Side-chain changes in a minibinder against a winged helix-turn-helix protein

The target was a winged helix-turn-helix domain-containing protein from Halobacteria.

Target sequence: MTATQTDIHLSPTDEAILDEIDAHGRATTTLIARVIDKNEQHVRDRVKRLVEHGVLMTVAPHLYDRPEAARDYLPADEFDD

Starting binder sequence: SNLRFEPEVLPANPEARAIFDRAMAKFSPEVERKLEEYGSAAVTVPFKDGREVTVALFLGDDVLLADYRDPETGKIRPNVYRLV

Backbone model:
Amino acid sequence: MTATQTDIHLSPTDEAILDEIDAHGRATTTLIARVIDKNEQHVRDRVKRLVEHGVLMTVAPHLYDRPEAARDYLPADEFDD
Amino acid sequence: SNLRFEPEVLPANPEARAIFDRAMAKFSPEVERKLEEYGSAAVTVPFKDGREVTVALFLGDDVLLADYRDPETGKIRPNVYRLV
Repeated sequence: MTATQTDIHLSPTDEAILDEIDAHGRATTTLIARVIDKNEQHVRDRVKRLVEHGVLMTVAPHLYDRPEAARDYLPADEFDD
Repeated sequence: SNLRFEPEVLPANPEARAIFDRAMAKFSPEVERKLEEYGSAAVTVPFKDGREVTVALFLGDDVLLADYRDPETGKIRPNVYRLV
């Protein structure tokens, strides 16, 4: 193997998850599973891996987006800071 | 409605709180059906000076998530409600 970066394989389900987020923005795993017609627990497991490897980021509780989009979010506890 | 929510985190900013309150006041059977069928819905509410904001709603396991893009700052302001 000659990988020079993170050793994550993107499954067809991973690609569908990312395509949905790239096309329509942040999402819950519930929404993603319904749109891509996959088992919700399976989607949760895949999203967890994508977050662990830095491909996705939690932008609010239960809500996921790409890391570059995450900088546009204000955490709730900083609204008046 | 089959879905009932309590605020889990209240925004300290009064304007943000008012926007979320207006969006939740528009929570209708139609919005509920979209959330149950698609996992998301949207409600458009007044902001300032004749402008409007669209509050996006996302159903999770035991929460409803809401956010909108603040037209003045360009930042996304989130809120979380607990399903009860």

All structures and binding changes here are a computational model's predictions, not measurements.

Mutant 1. G60->D + P78->I changed two binder strand residues: G60 had grazed target T30, and P78 target A60 and L74. Predicted affinity was greatly improved, and this became the baseline. D60 hydrogen-bonded to target T30 and lay against T28 and H62, despite the like charge of target E40 nearby. I78 rested on target A60 and made backbone hydrogen bonds with L74 and A76. Replacing proline frees a backbone NH, which probably helped this pairing, though neither change was tested alone.

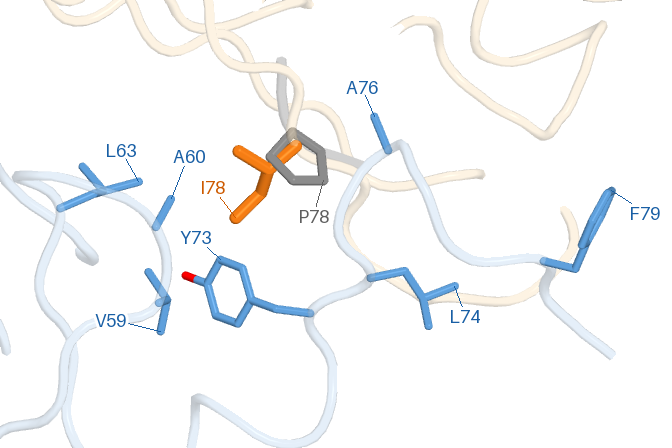
P78->I near target A60, L74 and A76, with the old side chain gray, the new one orange and target residues blue. Each close-up shows one of several predicted models, with close polar atoms joined by dashes; the text follows the consensus of the predictions, so the two can differ.

Mutant 2. G39->E altered a binder loop glycine that only brushed target R34. With this change, binding was predicted to be much poorer. E39 pressed against target T30 and L31, while binder E36 lost its backbone hydrogen bond to R34 and binder V63 left target H62. A side chain here may have crowded the interface or strained the loop.

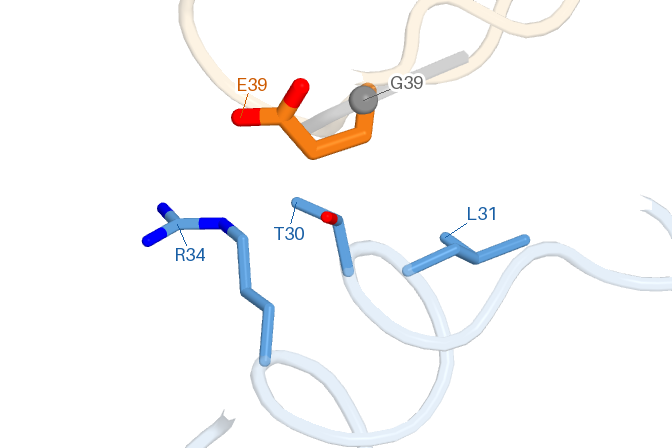
G39->E beside target T30, L31 and R34.

Mutant 3. S40->L replaced a strand serine lying against target L31. The model expected improved binding, and the change joined the baseline. L40 touched the same residue, and its larger, nonpolar side chain probably covered the target leucine better.

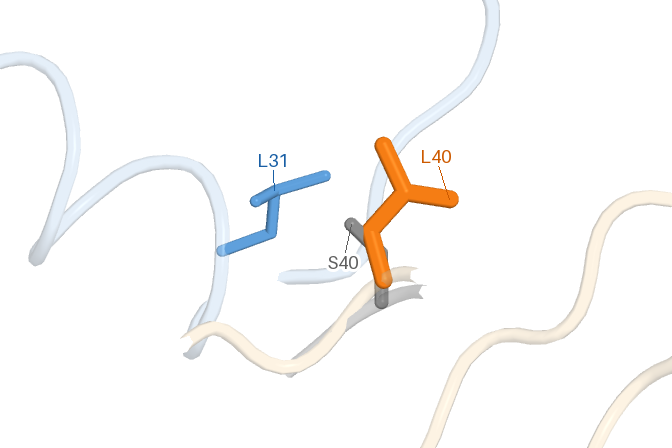
S40->L next to target L31.

Mutant 4. E37->K + D67->N + K75->I + I78->A altered a backbone hydrogen-bond partner of target R34, a salt bridge to R26, contacts with D72 and L74, and contacts with A60 and Y73, respectively. This mutant was predicted to bind far worse, and the model could not place it reliably. Removing a salt bridge and nonpolar bulk together may have been too much, but no single change could be blamed.

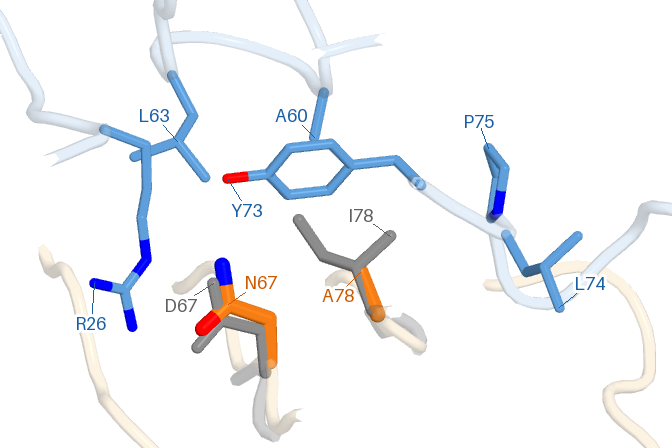
I78->A and D67->N overlaid on the baseline's pose, near target R26, A60 and Y73.

Mutant 5. I76->R changed a strand residue that lay against target Y73 and paired its backbone with D72 and L74. Predicted affinity was reduced. R76 kept those contacts but sat against target R26, so repulsion between positive charges was a likely cause. Binder A12 also lost its backbone pairing with target A76.

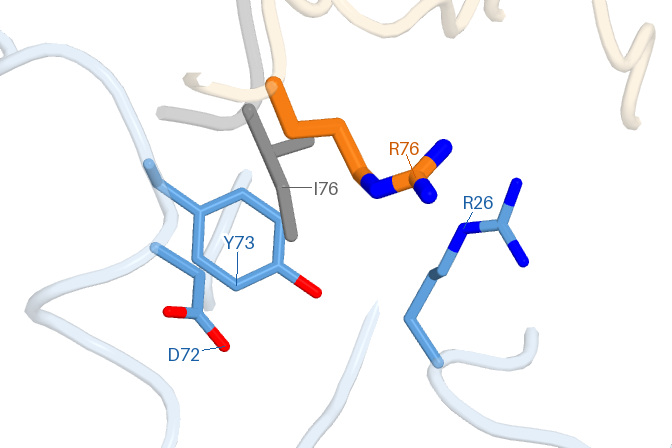
I76->R among target R26, D72 and Y73.

Mutant 6. E36->F replaced a helix residue at the fringe of target R34. Binding was predicted to be comparable, and the baseline stayed. F36 hydrogen-bonded to R34 through its backbone, which needs no particular side chain and may explain the tolerance.

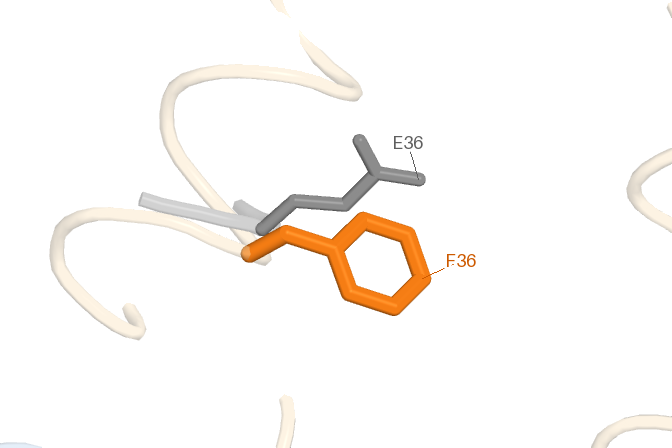
E36->F, with no target residue close enough to be drawn.

Mutant 7. In N13->I + Y38->F + K75->R + V80->L, binder N13 had hydrogen-bonded to target D80, Y38 had touched L31 and V35, K75 had touched D72 and L74, and V80 had touched P61. The model expected sharply diminished binding and found no trustworthy arrangement for the complex. Isoleucine could not have kept N13's side-chain hydrogen bonding, but the cause remained unresolved.

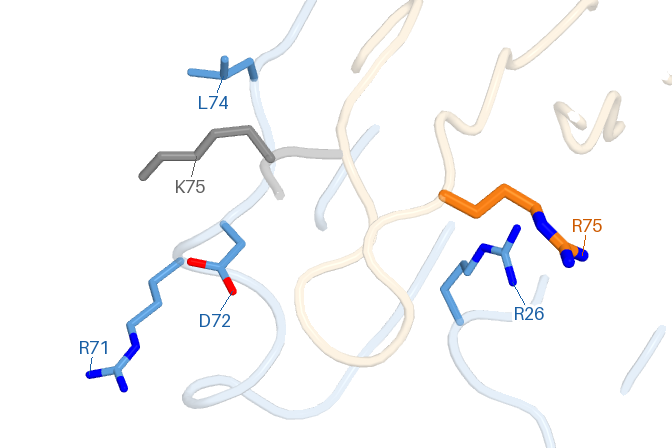
K75->R overlaid on the baseline's pose, near target R71, D72 and L74.

Mutant 8. V9->T + E36->R + A56->L + A66->V changed a loop residue touching target D77, the helix residue beside R34, and two strand residues, A56 skimming target R26 and A66 making no lasting contact. The mutant was predicted to bind better and became the baseline. T9 lay against target F79 and R36 made a backbone hydrogen bond to R34, although backbone bonds to target A76 disappeared. L56 and V66 added no contacts and may have firmed up the binder's sheet. The contacts did not clearly explain the gain.

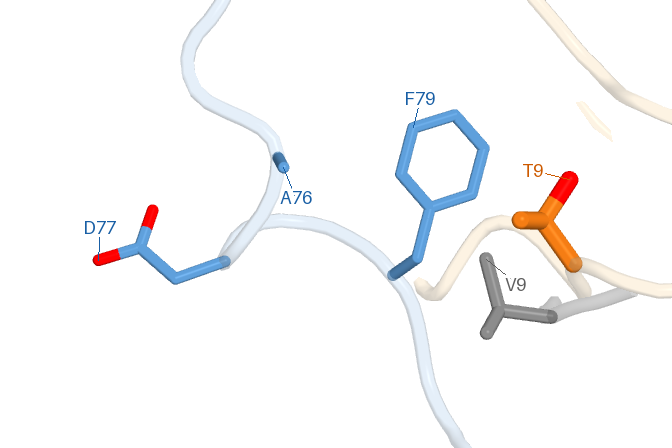
V9->T near target A76, D77 and F79.

Mutant 9. In L10->E + E37->Q + L59->Q + I76->V, binder L10 had paired its backbone with target D80, E37 had bonded to R34, L59 had grazed T30, and I76 had lain against R26 and Y73. Predicted affinity fell steeply. Q37, Q59 and V76 kept their predecessors' contacts, but E10 lost hold of the target. The acidic target tail may have repelled it, though the other changes could have contributed.

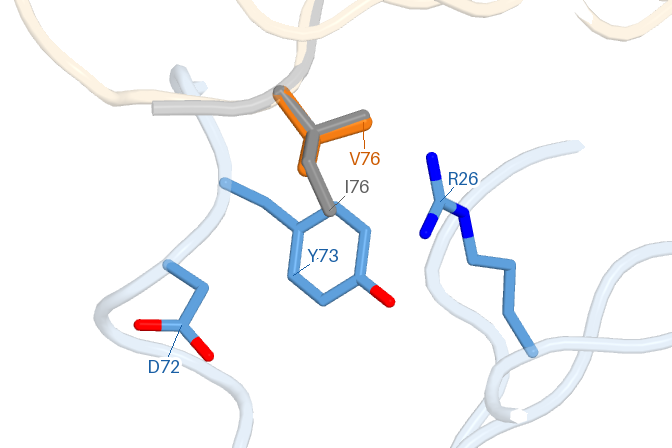
I76->V beside target R26, D72 and Y73.

Mutant 10. G39->I put a branched, nonpolar side chain on the loop glycine near target R34. Binding was predicted to be much poorer, and no dependable complex emerged. With glutamate also disfavored, the position probably needed glycine's small size or backbone freedom.

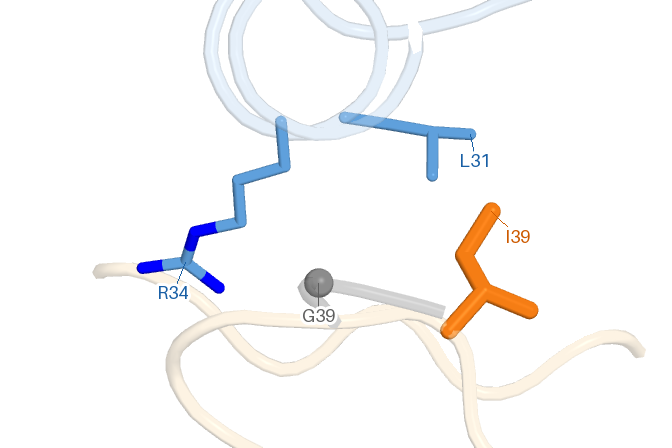
G39->I overlaid on the baseline's pose, near target L31 and R34.

Mutant 11. D60->E + L65->G lengthened the aspartate that hydrogen-bonded to target T29 and T30, and removed the strand leucine covering target A60 and L63. The model expected greatly diminished binding. E60 retained only its contact with target H62, and G65 had no stable partner. The longer acid probably no longer fitted the threonines, while glycine left a nonpolar patch bare.

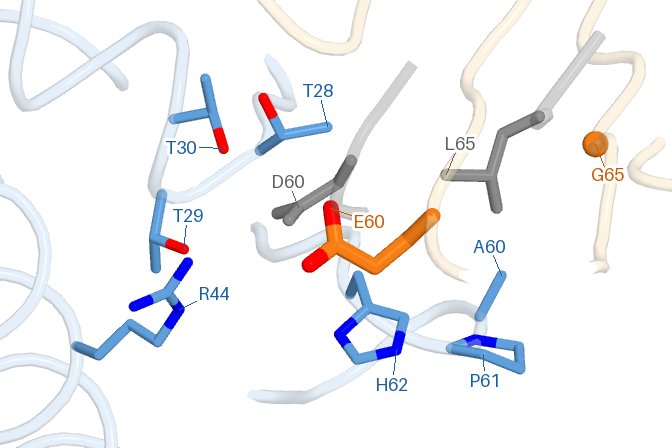
D60->E and L65->G near target T29, T30, A60 and H62.

Mutant 12. R36->M + Y38->S + F58->M + L65->M changed two helix residues near target R34, the ring contacting target R26, T28, L31 and L63, and the leucine on target A60 and L63. The mutant was predicted to bind far worse. M36 lost the backbone bond to R34, and S38 stayed peripheral. M58 reached only L31 and L63, while M65 shifted to target P61 and H62. Flexible methionines may have filled these sites less well.

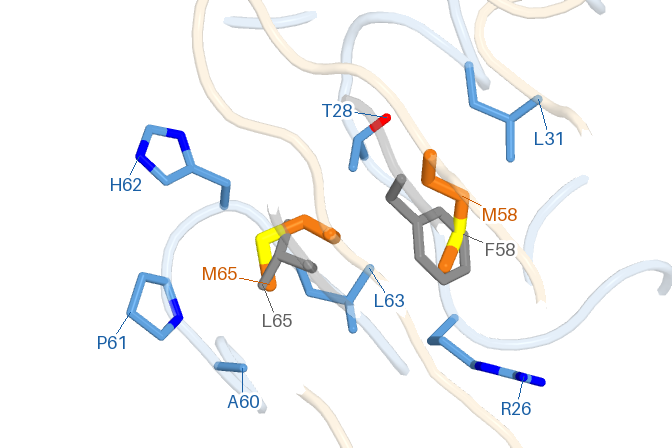
F58->M and L65->M among target R26, L31, P61, H62 and L63.

Mutant 13. I78->L + V80->M changed the isoleucine nestled against target V59, A60 and Y73, and a valine just reaching target P61. Predicted affinity dropped heavily. L78 kept A60 and touched target F79 but lost V59 and Y73, while M80 leaned on P61. Isoleucine's branching may have suited this site and its strand better, though M80 could also have mattered.

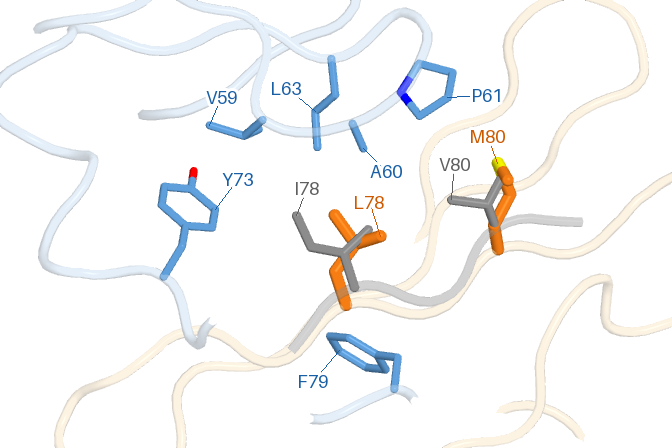
I78->L and V80->M near target V59, A60, P61, Y73 and F79.

Mutant 14. In P11->K + G39->Q + V63->H + L65->Y, binder P11 and G39 had brushed target D80 and R34, V63 had touched H62, and L65 had covered A60 and L63. Binding was predicted to be much poorer. K11 met target D80, Q39 met T30, and Y65 spread onto T28 and P61, hydrogen-bonding to the latter's backbone. However, H63 lost its partner and binder R36 its bond to R34. Losing G39, costly on its own, may have outweighed the added contacts.

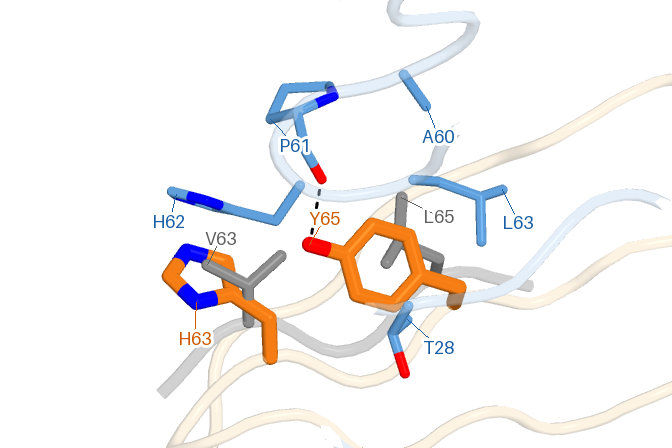
L65->Y and V63->H near target T28, P61, H62 and L63.

Mutant 15. L40->Y + D60->W + L65->D + K75->H altered the binder's contacts with target L31, with T29 and T30, with A60 and L63, and with R71, D72 and L74, respectively. The model expected severely diminished binding. Y40 stayed on L31, but W60 lay against target R44 and H62 without the threonine hydrogen bonds, D65 hardly reached the target, and H75 kept only L74. Lost polar bonds and a charge at a nonpolar patch were plausible causes.

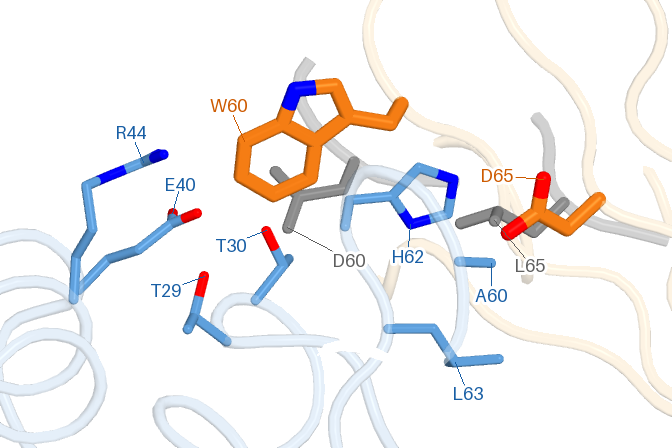
D60->W and L65->D near target T30, R44, H62 and L63.

Mutant 16. In R17->M + E37->N + D60->N + I78->F, binder helix residue R17 had formed a salt bridge with target D80, E37 had bonded to R34, D60 to T29 and T30, and I78 had touched V59, A60 and Y73. The mutant was predicted to bind far worse. M17 lost the bridge and N37 the backbone bond. N60 hydrogen-bonded to target T30 and H62 but not T29. F78 paired its backbone with target L74 and A76 but left V59 and Y73. Any of these losses could have contributed.

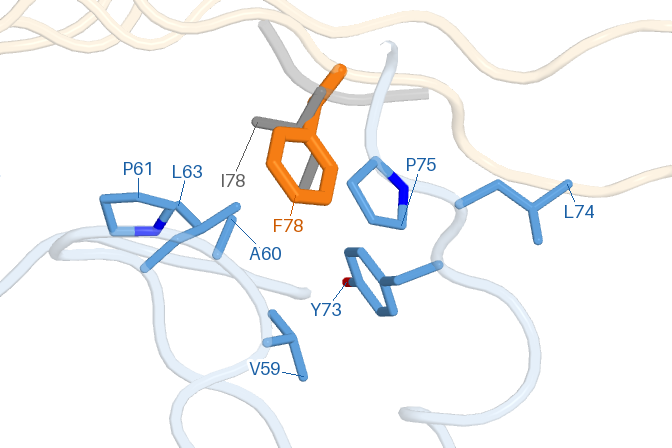
I78->F among target V59, A60, Y73, L74 and P75.

Mutant 17. F58->Y + D61->Q changed the ring against target R26, T28, L31 and L63, and a loop aspartate glancing off target H62. Predicted affinity was essentially unchanged, so the baseline stayed. Y58 hydrogen-bonded to R26 and kept the other contacts, while Q61 touched target R44 and H62. Retaining the ring probably preserved the fit, and the extra contacts brought no net gain.

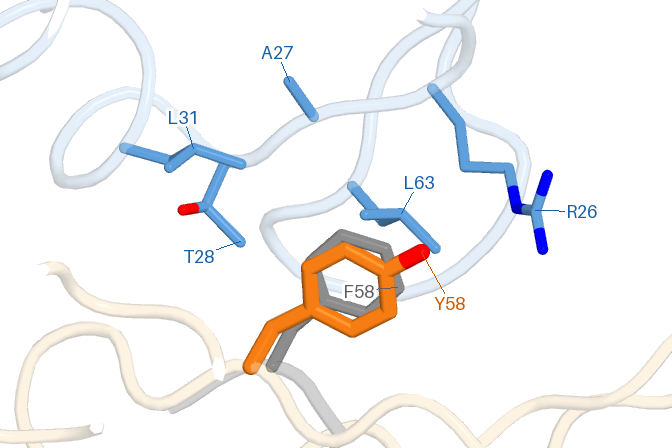
F58->Y among target R26, T28, L31 and L63.

Mutant 18. D67->N neutralized the strand aspartate that formed a salt bridge with target R26. Binding was predicted to be poorer. N67 still hydrogen-bonded to R26, suggesting that the negative charge itself mattered.

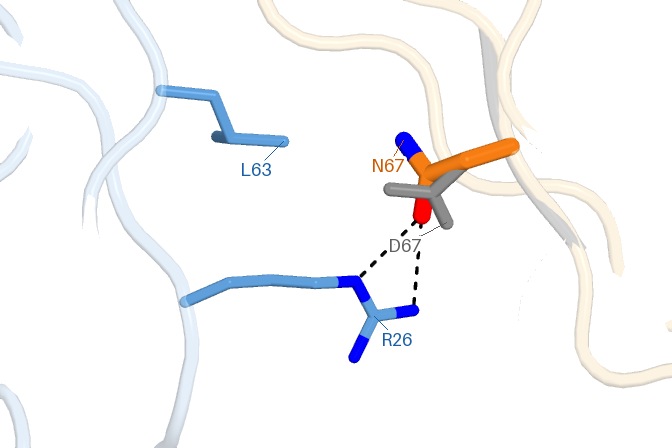
D67->N near target R26 and L63.

The best design overall was mutant 8, predicted to bind far better than the start. It carried V9->T + E36->R + S40->L + A56->L + G60->D + A66->V + P78->I.

Final binder sequence: SNLRFEPETLPANPEARAIFDRAMAKFSPEVERKLREYGLAAVTVPFKDGREVTVLLFLDDDVLLVDYRDPETGKIRINVYRLV

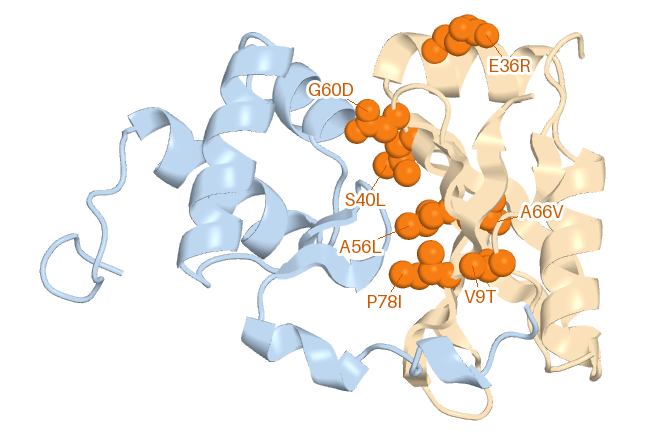
The final complex, with the target pale blue, the binder pale orange and side chains that differ from the start as orange spheres.

The predictions favored nonpolar binder side chains over the target's nonpolar patches: leucine at 40 on target L31, an aromatic ring at 58 on L31 and L63, leucine at 65 on A60 and L63, and isoleucine at 78 on V59, A60 and Y73. Around target R26, they favored a negative charge at binder 67 and isoleucine over arginine at 76, whose backbone paired with target D72 and L74. Aspartate at binder 60 suited target T29 and T30, and binder L10 and R17 held target D80. The evidence for positions 10, 17, 58, 60, 65 and 78 came only from combined changes. Binder 36 appeared more permissive.

The predictions argued against replacing binder G39, placing a positive charge beside target R26, neutralizing its salt-bridge partner, or trading well-fitted side chains for ones that merely made more contacts.